Q: How can a small helical binder cover a site that mixes greasy and aromatic side chains with positive charges and exposed backbone? The target is a YfiR family protein from Marinobacter.

Target sequence: MRFAHRVHSLAVGRPRAWHSLALLAGLLLSSGGHSETAPIPYDYQLKTVYLFKFTEYIEWPGRPAEALRLCFWEQNPFPEATSAARSAWNGRRKINLFVVSPQDVTNRCDLLYVPEGRDIARDKLAGFAVTGTLMVGEGTGFLESGGMIRFVNVGQAVAFDINLPALRKANLGVSSALLRVARHVEGQ

Starting minibinder: SDREELLISLFREMVLFEELGDEEGKEAFLRYFEEIFDNEEDREKFRKYIEKVLKAYKENPDMDNEEVNELMRKFVRKFLEDIEE

The two are predicted to dock like this:
């Protein structure tokens, strides 16, 4: 194979052109400055970018709010990276970060992210869908359970699959631009 | 193959950065992923094929998802033939 894997070398180099999004997120990981804490892997950095950018390609009809609620199911796996991304965010609407659990009675989220290693019951997904929540996850059964966007790792690359019928059932609009660049679109 | 699928995914990520309008992200992507190649000749070819995919994507704004994925497969296969390993 003519490929060389150099994941670590890019994370420890000089500050470079990755200043706008990924560099800020990556630099916040090294607060301890020691080899025992690995730099944030590229895929985590990219998923953070995608969560924020999805809000530019999804429409929530009848939602005049100035701010969107981005919720993490049970745990925010990248708290420093997502805080840095929020501070740097210059999209159409402000994005506020929350952690939600099964015990929360409100469950109001504009985007719900179910991180890898977390499970969400099918009835909870259905409840979020009824309130017009964009539901993003990683598990192999996530779309079949009623989820809408699923991150897929292909090596260190990150792609995503879209369940278009689920988006439509939740009355969410999705840009054709996002559909074009998905790895796979169910129901297109 | 696993190598082909990875390269298709890398080309897709670059197209996504183009769609997002993130020029700094594109530059960082190239630096990060160029290092998977052992030599500068292959890195230069990687950059050239990325540019070809981006040009084709921009020139064909009405492509649907299947057409974009076919575009990726086509250019990845040409890239693999060009590096001849």

A: It has to bury nonpolar surface without stranding polar groups. All structures and binding effects here come from computation, not experiment. Each trial is compared with the baseline, the best design so far.

Q: What do the binder substitutions glutamate 24 to glycine and isoleucine 36 to leucine do to the interaction?

A: Nothing notable is predicted, so the baseline stays. In helix 2, Leu36 keeps target Phe3 and adds Val7 and Leu10, without evident benefit. Position 24 makes no steady contact either way.

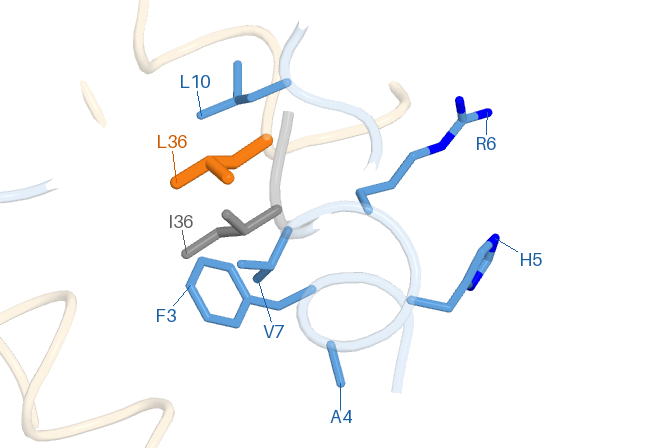
Isoleucine 36 to leucine near target Phe3, Val7 and Leu10, with the old side chain gray, the new one orange and target residues blue. Each close-up shows one of several predicted models, with close polar atoms joined by dashes; the description keeps to bonds found in a majority of the models.

Q: Do leucine 20 to phenylalanine and glutamate 24 to glycine weaken the hold?

A: No, the predicted hold is firmer, and both enter the baseline. In helix 1, Phe20 keeps target Lys53 and Tyr57, adds Tyr50, and hydrogen-bonds to Lys53 through its backbone. Gly24 still has no steady contact, so the likelier cause is the ring fitting among the target's tyrosines.

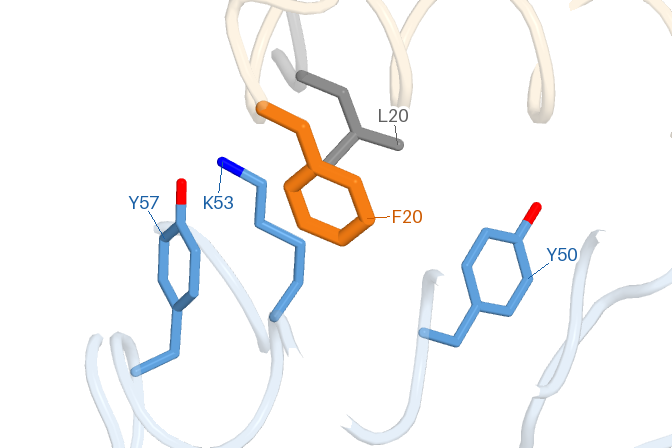
Leucine 20 to phenylalanine beside target Tyr50, Lys53 and Tyr57.

Q: Is it an improvement to change leucine 10 to lysine, glutamate 13 to arginine, leucine 16 to alanine and phenylalanine 37 to aspartate?

A: No, it is a predicted step backward. Arg13 loses glutamate's hydrogen bonds to target Tyr42 and the Val158 backbone. Ala16 only grazes the target's Tyr50 and Val181, which leucine covered, and Asp37 leaves target Phe3. Any of these losses could contribute.

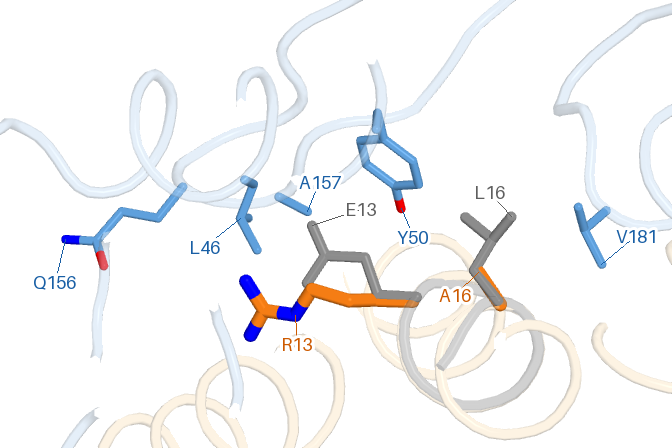
Glutamate 13 to arginine and leucine 16 to alanine near target Leu46, Tyr50 and Val181, with the old binder laid onto the new pose.

Q: What is expected from serine 9 to methionine, phenylalanine 29 to lysine, tyrosine 32 to lysine and asparagine 65 to isoleucine?

A: Probably unchanged binding. In helix 4, Ile65 cannot make asparagine's hydrogen bonds to the target backbone at Leu179 and Ala182. However, Met9 reaches target Ala159 and Arg183, and Lys29 bonds to the backbone of target Gln156, so gains may offset losses.

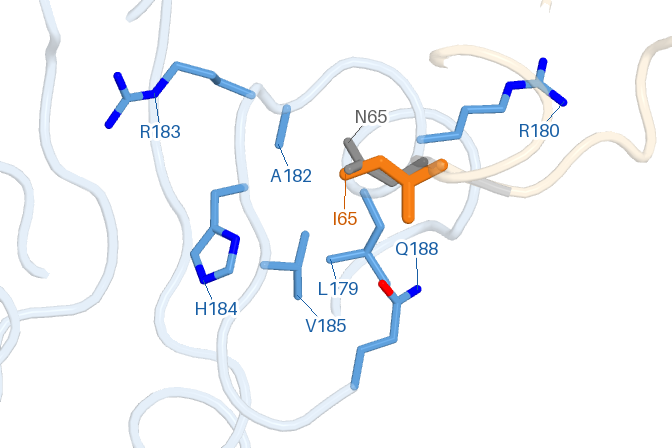
Asparagine 65 to isoleucine near target Leu179, Arg180 and Ala182.

Q: Is binding worse with glutamate 13 to glutamine, alanine 28 to glutamate and tyrosine 32 to arginine?

A: No, it is predicted to be better, and all three join the baseline. Gln13 keeps the bond to the target's Val158 backbone and swaps Tyr42 for Tyr50 as its other partner. A neutral amide, able to donate and accept hydrogen bonds, may suit this partly greasy spot. Arg32 rests on target Tyr42, while Glu28 has no steady contact. The credit cannot be divided.

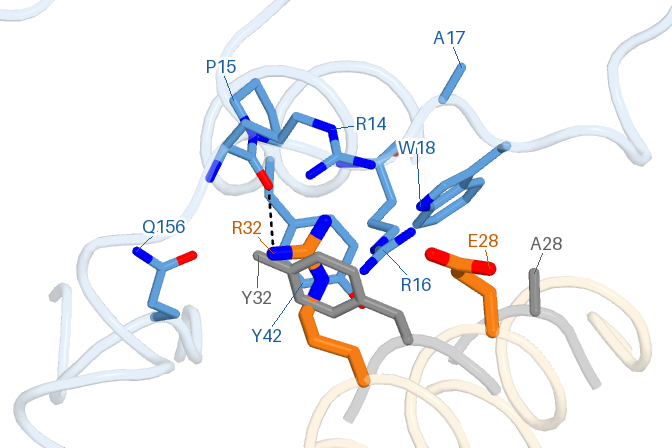
Tyrosine 32 to arginine and alanine 28 to glutamate near target Trp18, Tyr42 and Gln156.

Q: What do arginine 12 to lysine, leucine 16 to isoleucine, phenylalanine 17 to valine and phenylalanine 37 to methionine do?

A: They greatly loosen the predicted interaction. Lys12 moves from target Arg183 to Val181 and Ala182, Ile16 trades target Phe160 for Tyr50, and Val17 loses target Leu46. Binder Gln13 and Glu19 also lose their bonds to the target's tyrosines, suggesting that helix 1 sits less well overall.

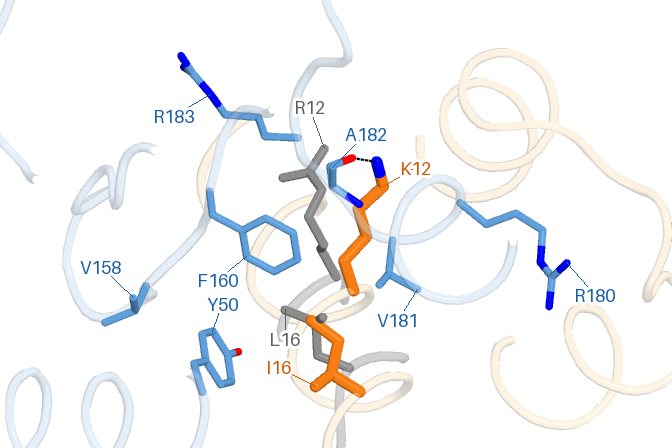
Leucine 16 to isoleucine and arginine 12 to lysine near target Tyr50, Phe160, Val181 and Arg183.

Q: Is the hold reduced by leucine 7 to phenylalanine, glutamate 19 to valine, glutamate 35 to glutamine and valine 68 to threonine?

A: No, the modelled hold is about the same. Val19 gives up a salt bridge to target Arg180 and a side-chain bond to target Tyr57, but keeps its backbone bond to that tyrosine. The lost pairings may be worth little because water competes for them. Thr68 still lies against target Arg180.

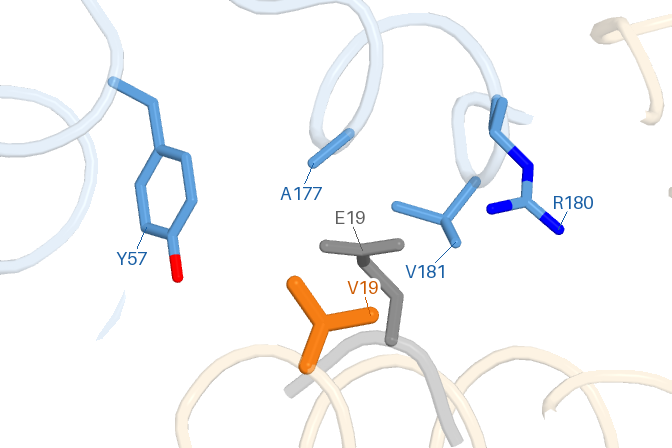
Glutamate 19 to valine near target Tyr57, Arg180 and Val181.

Q: Do arginine 12 to aspartate and glutamate 85 to tryptophan improve on the baseline?

A: No, predicted binding falls. Arg12 lies against target Arg183, whereas the short Asp12 hardly reaches it despite the opposite charge. Position 85 has no steady contact, so lost packing at 12 is the likelier cause.

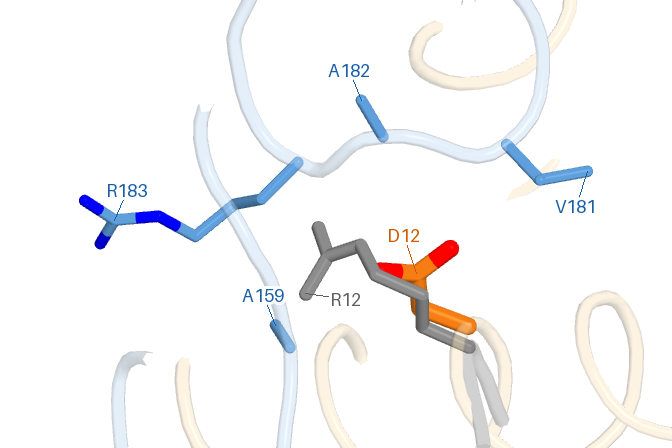
Arginine 12 to aspartate near target Ala159, Val181 and Arg183.

Q: What should come of phenylalanine 17 to lysine, glutamate 35 to tyrosine, isoleucine 36 to phenylalanine and glutamate 85 to tyrosine?

A: Binding is expected to stay level. Lys17 only brushes target Leu46, Phe36 leaves target Phe3 and Val7, and neither tyrosine finds a steady partner. Those lost contacts therefore look dispensable.

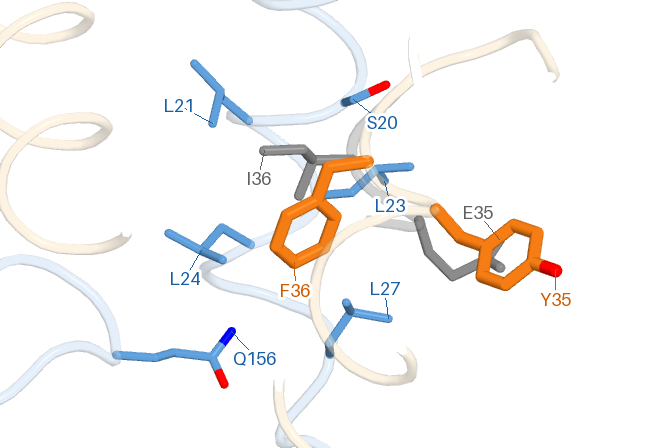
Isoleucine 36 to phenylalanine and glutamate 35 to tyrosine near target Leu21 and Gln156, with the old binder laid onto the new pose.

Q: Does the variant with leucine 7 to isoleucine and aspartate 38 to asparagine bind worse?

A: No, the predictions are comparable. Neither position touches the target steadily, before or after these conservative substitutions.

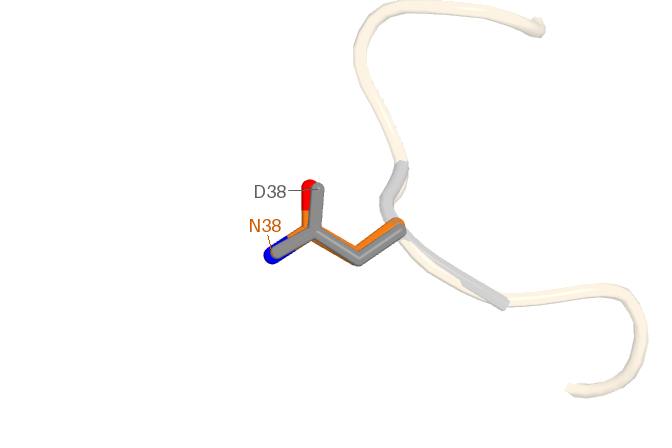
Aspartate 38 to asparagine, with the old binder laid onto the new pose and no target residue close enough to draw.

Q: How do phenylalanine 20 to histidine, glutamate 28 to aspartate and phenylalanine 33 to tyrosine affect the interaction?

A: It loosens sharply in the prediction. His20 gains a hydrogen bond to target Tyr57 but loses Tyr50 and the backbone bond to Lys53, and binder Glu19 loses its bonds to target Tyr57. Tyr33 adds a bond to the target's Gln156 backbone. The smaller, more polar ring at 20 is a plausible cause, though it is not tested alone.

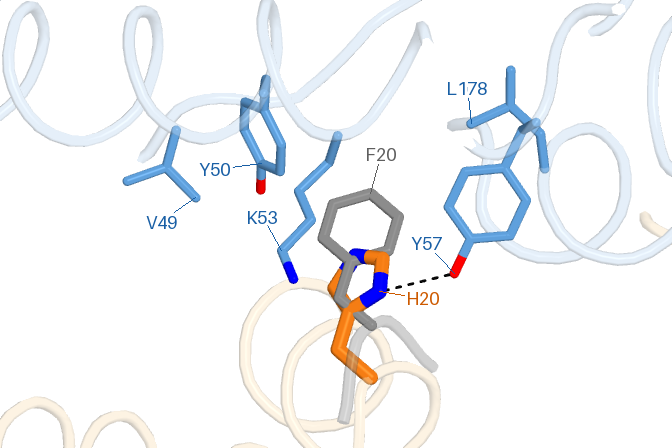
Phenylalanine 20 to histidine near target Tyr50, Lys53 and Tyr57.

Q: Do phenylalanine 20 to tyrosine, isoleucine 36 to valine and asparagine 69 to aspartate reduce the hold?

A: Yes, the predicted hold is far weaker, and the binder adopts a different pose. Tyr20 leaves target Tyr50 and meets Glu56, perhaps because its hydroxyl is hard to bury. Asp69, lacking asparagine's hydrogen-bond donor, loses the target's Arg183 backbone. Either could matter, as could Val36 leaving target Phe3 and Val7.

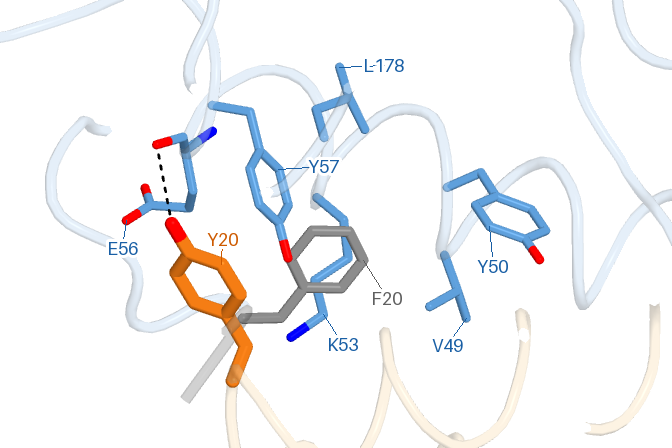
Phenylalanine 20 to tyrosine near target Tyr50, Lys53, Glu56 and Tyr57.

Q: Are leucine 7 to valine, serine 9 to tryptophan and asparagine 65 to glutamine an improvement?

A: No, they are a large predicted step backward. The longer Gln65 keeps its bond to target Ala182 but loses Leu179, and binder Asn69 loses target Arg183. Similar losses were tolerated with Ile65, so the bulk of Trp9 against target Val154, Ala159 and Arg183 may contribute. The contacts do not settle it.

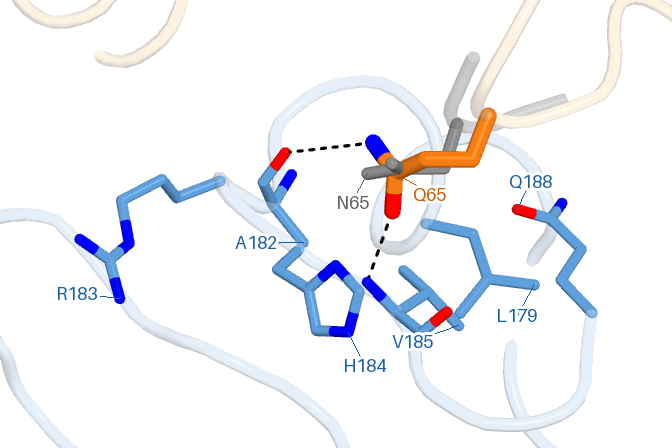
Asparagine 65 to glutamine near target Leu179, Ala182 and His184, with the old binder laid onto the new pose.

Q: What is the expected outcome of serine 1 to methionine, leucine 10 to alanine, leucine 16 to valine and tyrosine 57 to phenylalanine?

A: Probably improved binding, and all four enter the baseline. Met1 gains nonpolar contact with target Val154, and Ala10 gives up very little. In helix 3, Phe57 still covers target Arg180 and Val181, now bonding to Arg180 through its backbone. Val16 trades target Phe160 for Tyr50, but Ile16 did that in a much poorer design, so the trade alone cannot explain the gain.

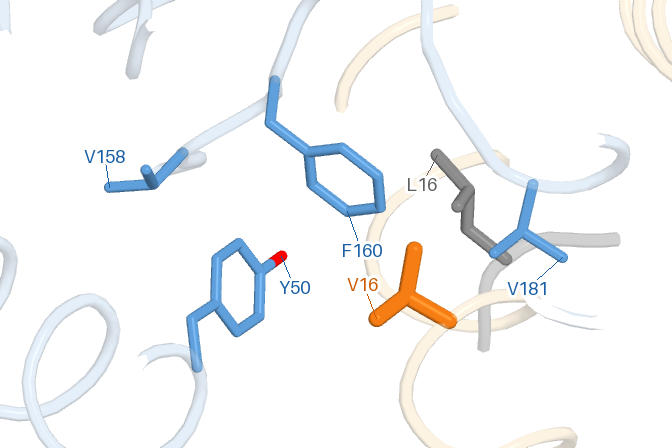
Leucine 16 to valine near target Tyr50, Phe160 and Val181.

Q: Is binding worse after phenylalanine 33 to isoleucine and proline 61 to asparagine?

A: No, it is computed to be similar, and the baseline stays. Position 33 skims target Gln156 either way. In the loop, Asn61 loses proline's backbone bond to target Arg180, apparently at little cost.

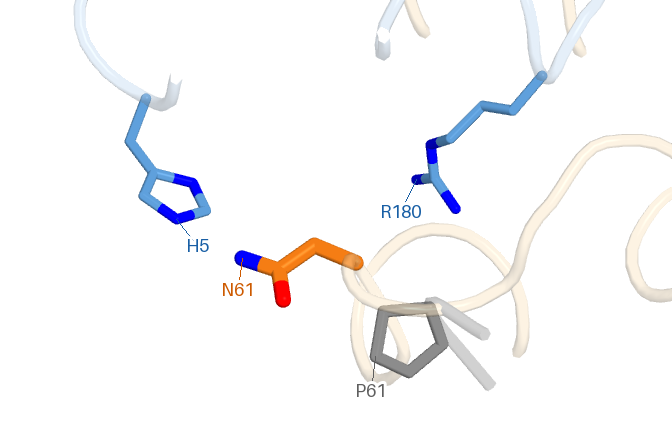
Proline 61 to asparagine near target His5 and Arg180.

Q: What do glutamate 19 to valine, isoleucine 36 to leucine and asparagine 65 to serine do?

A: The predicted interaction holds, with no change of baseline. Val19 again keeps its backbone bond to target Tyr57, and Leu36 moves from target Leu21 to Arg6 and Leu10. Ser65 loses both bonds to the target backbone, again suggesting they are not essential.

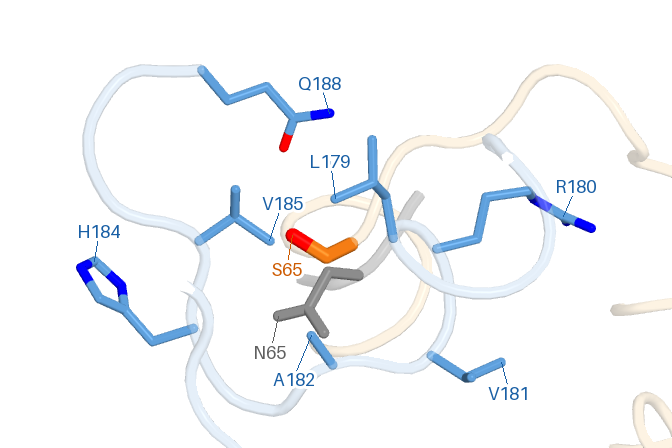
Asparagine 65 to serine near target Leu179, Arg180 and Ala182.

Q: Which design comes out best?

A: The one that gained Met1, Ala10, Val16 and Phe57, on top of Gln13, Phe20, Gly24, Glu28 and Arg32. Its predicted binding is far better than the start's, with a confidently modelled interface.

Final sequence: MDREELLISAFRQMVVFEEFGDEGGKEEFLRRFEEIFDNEEDREKFRKYIEKVLKAFKENPDMDNEEVNELMRKFVRKFLEDIEE

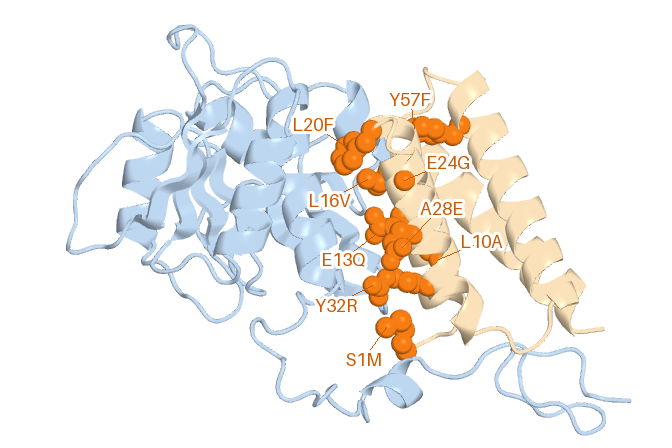
The final complex, with the target pale blue, the binder pale orange and side chains that differ from the start as orange spheres.

Q: What does this target want from a binder?

A: The predictions favor an interface built on helix 1. That means phenylalanine at 20 against target Tyr50, Lys53 and Tyr57, glutamine at 13 bonding to target Tyr50 and the Val158 backbone, valine or leucine at 16 over target Val181, and arginine at 12 along target Arg183. Support comes from Met1 on target Val154, Arg32 on target Tyr42, Phe57 on target Arg180 and Val181, and Asn69 bonding to the target's Arg183 backbone. Binder positions 19 and 36 tolerate change, as does 65 with serine or isoleucine.

The predictions disfavor designs with polar rings at 20, aspartate or lysine at 12, arginine at 13, alanine or isoleucine at 16, aspartate at 69, or tryptophan at 9 with glutamine at 65. Each came with other substitutions, so these are cautions and not isolated effects.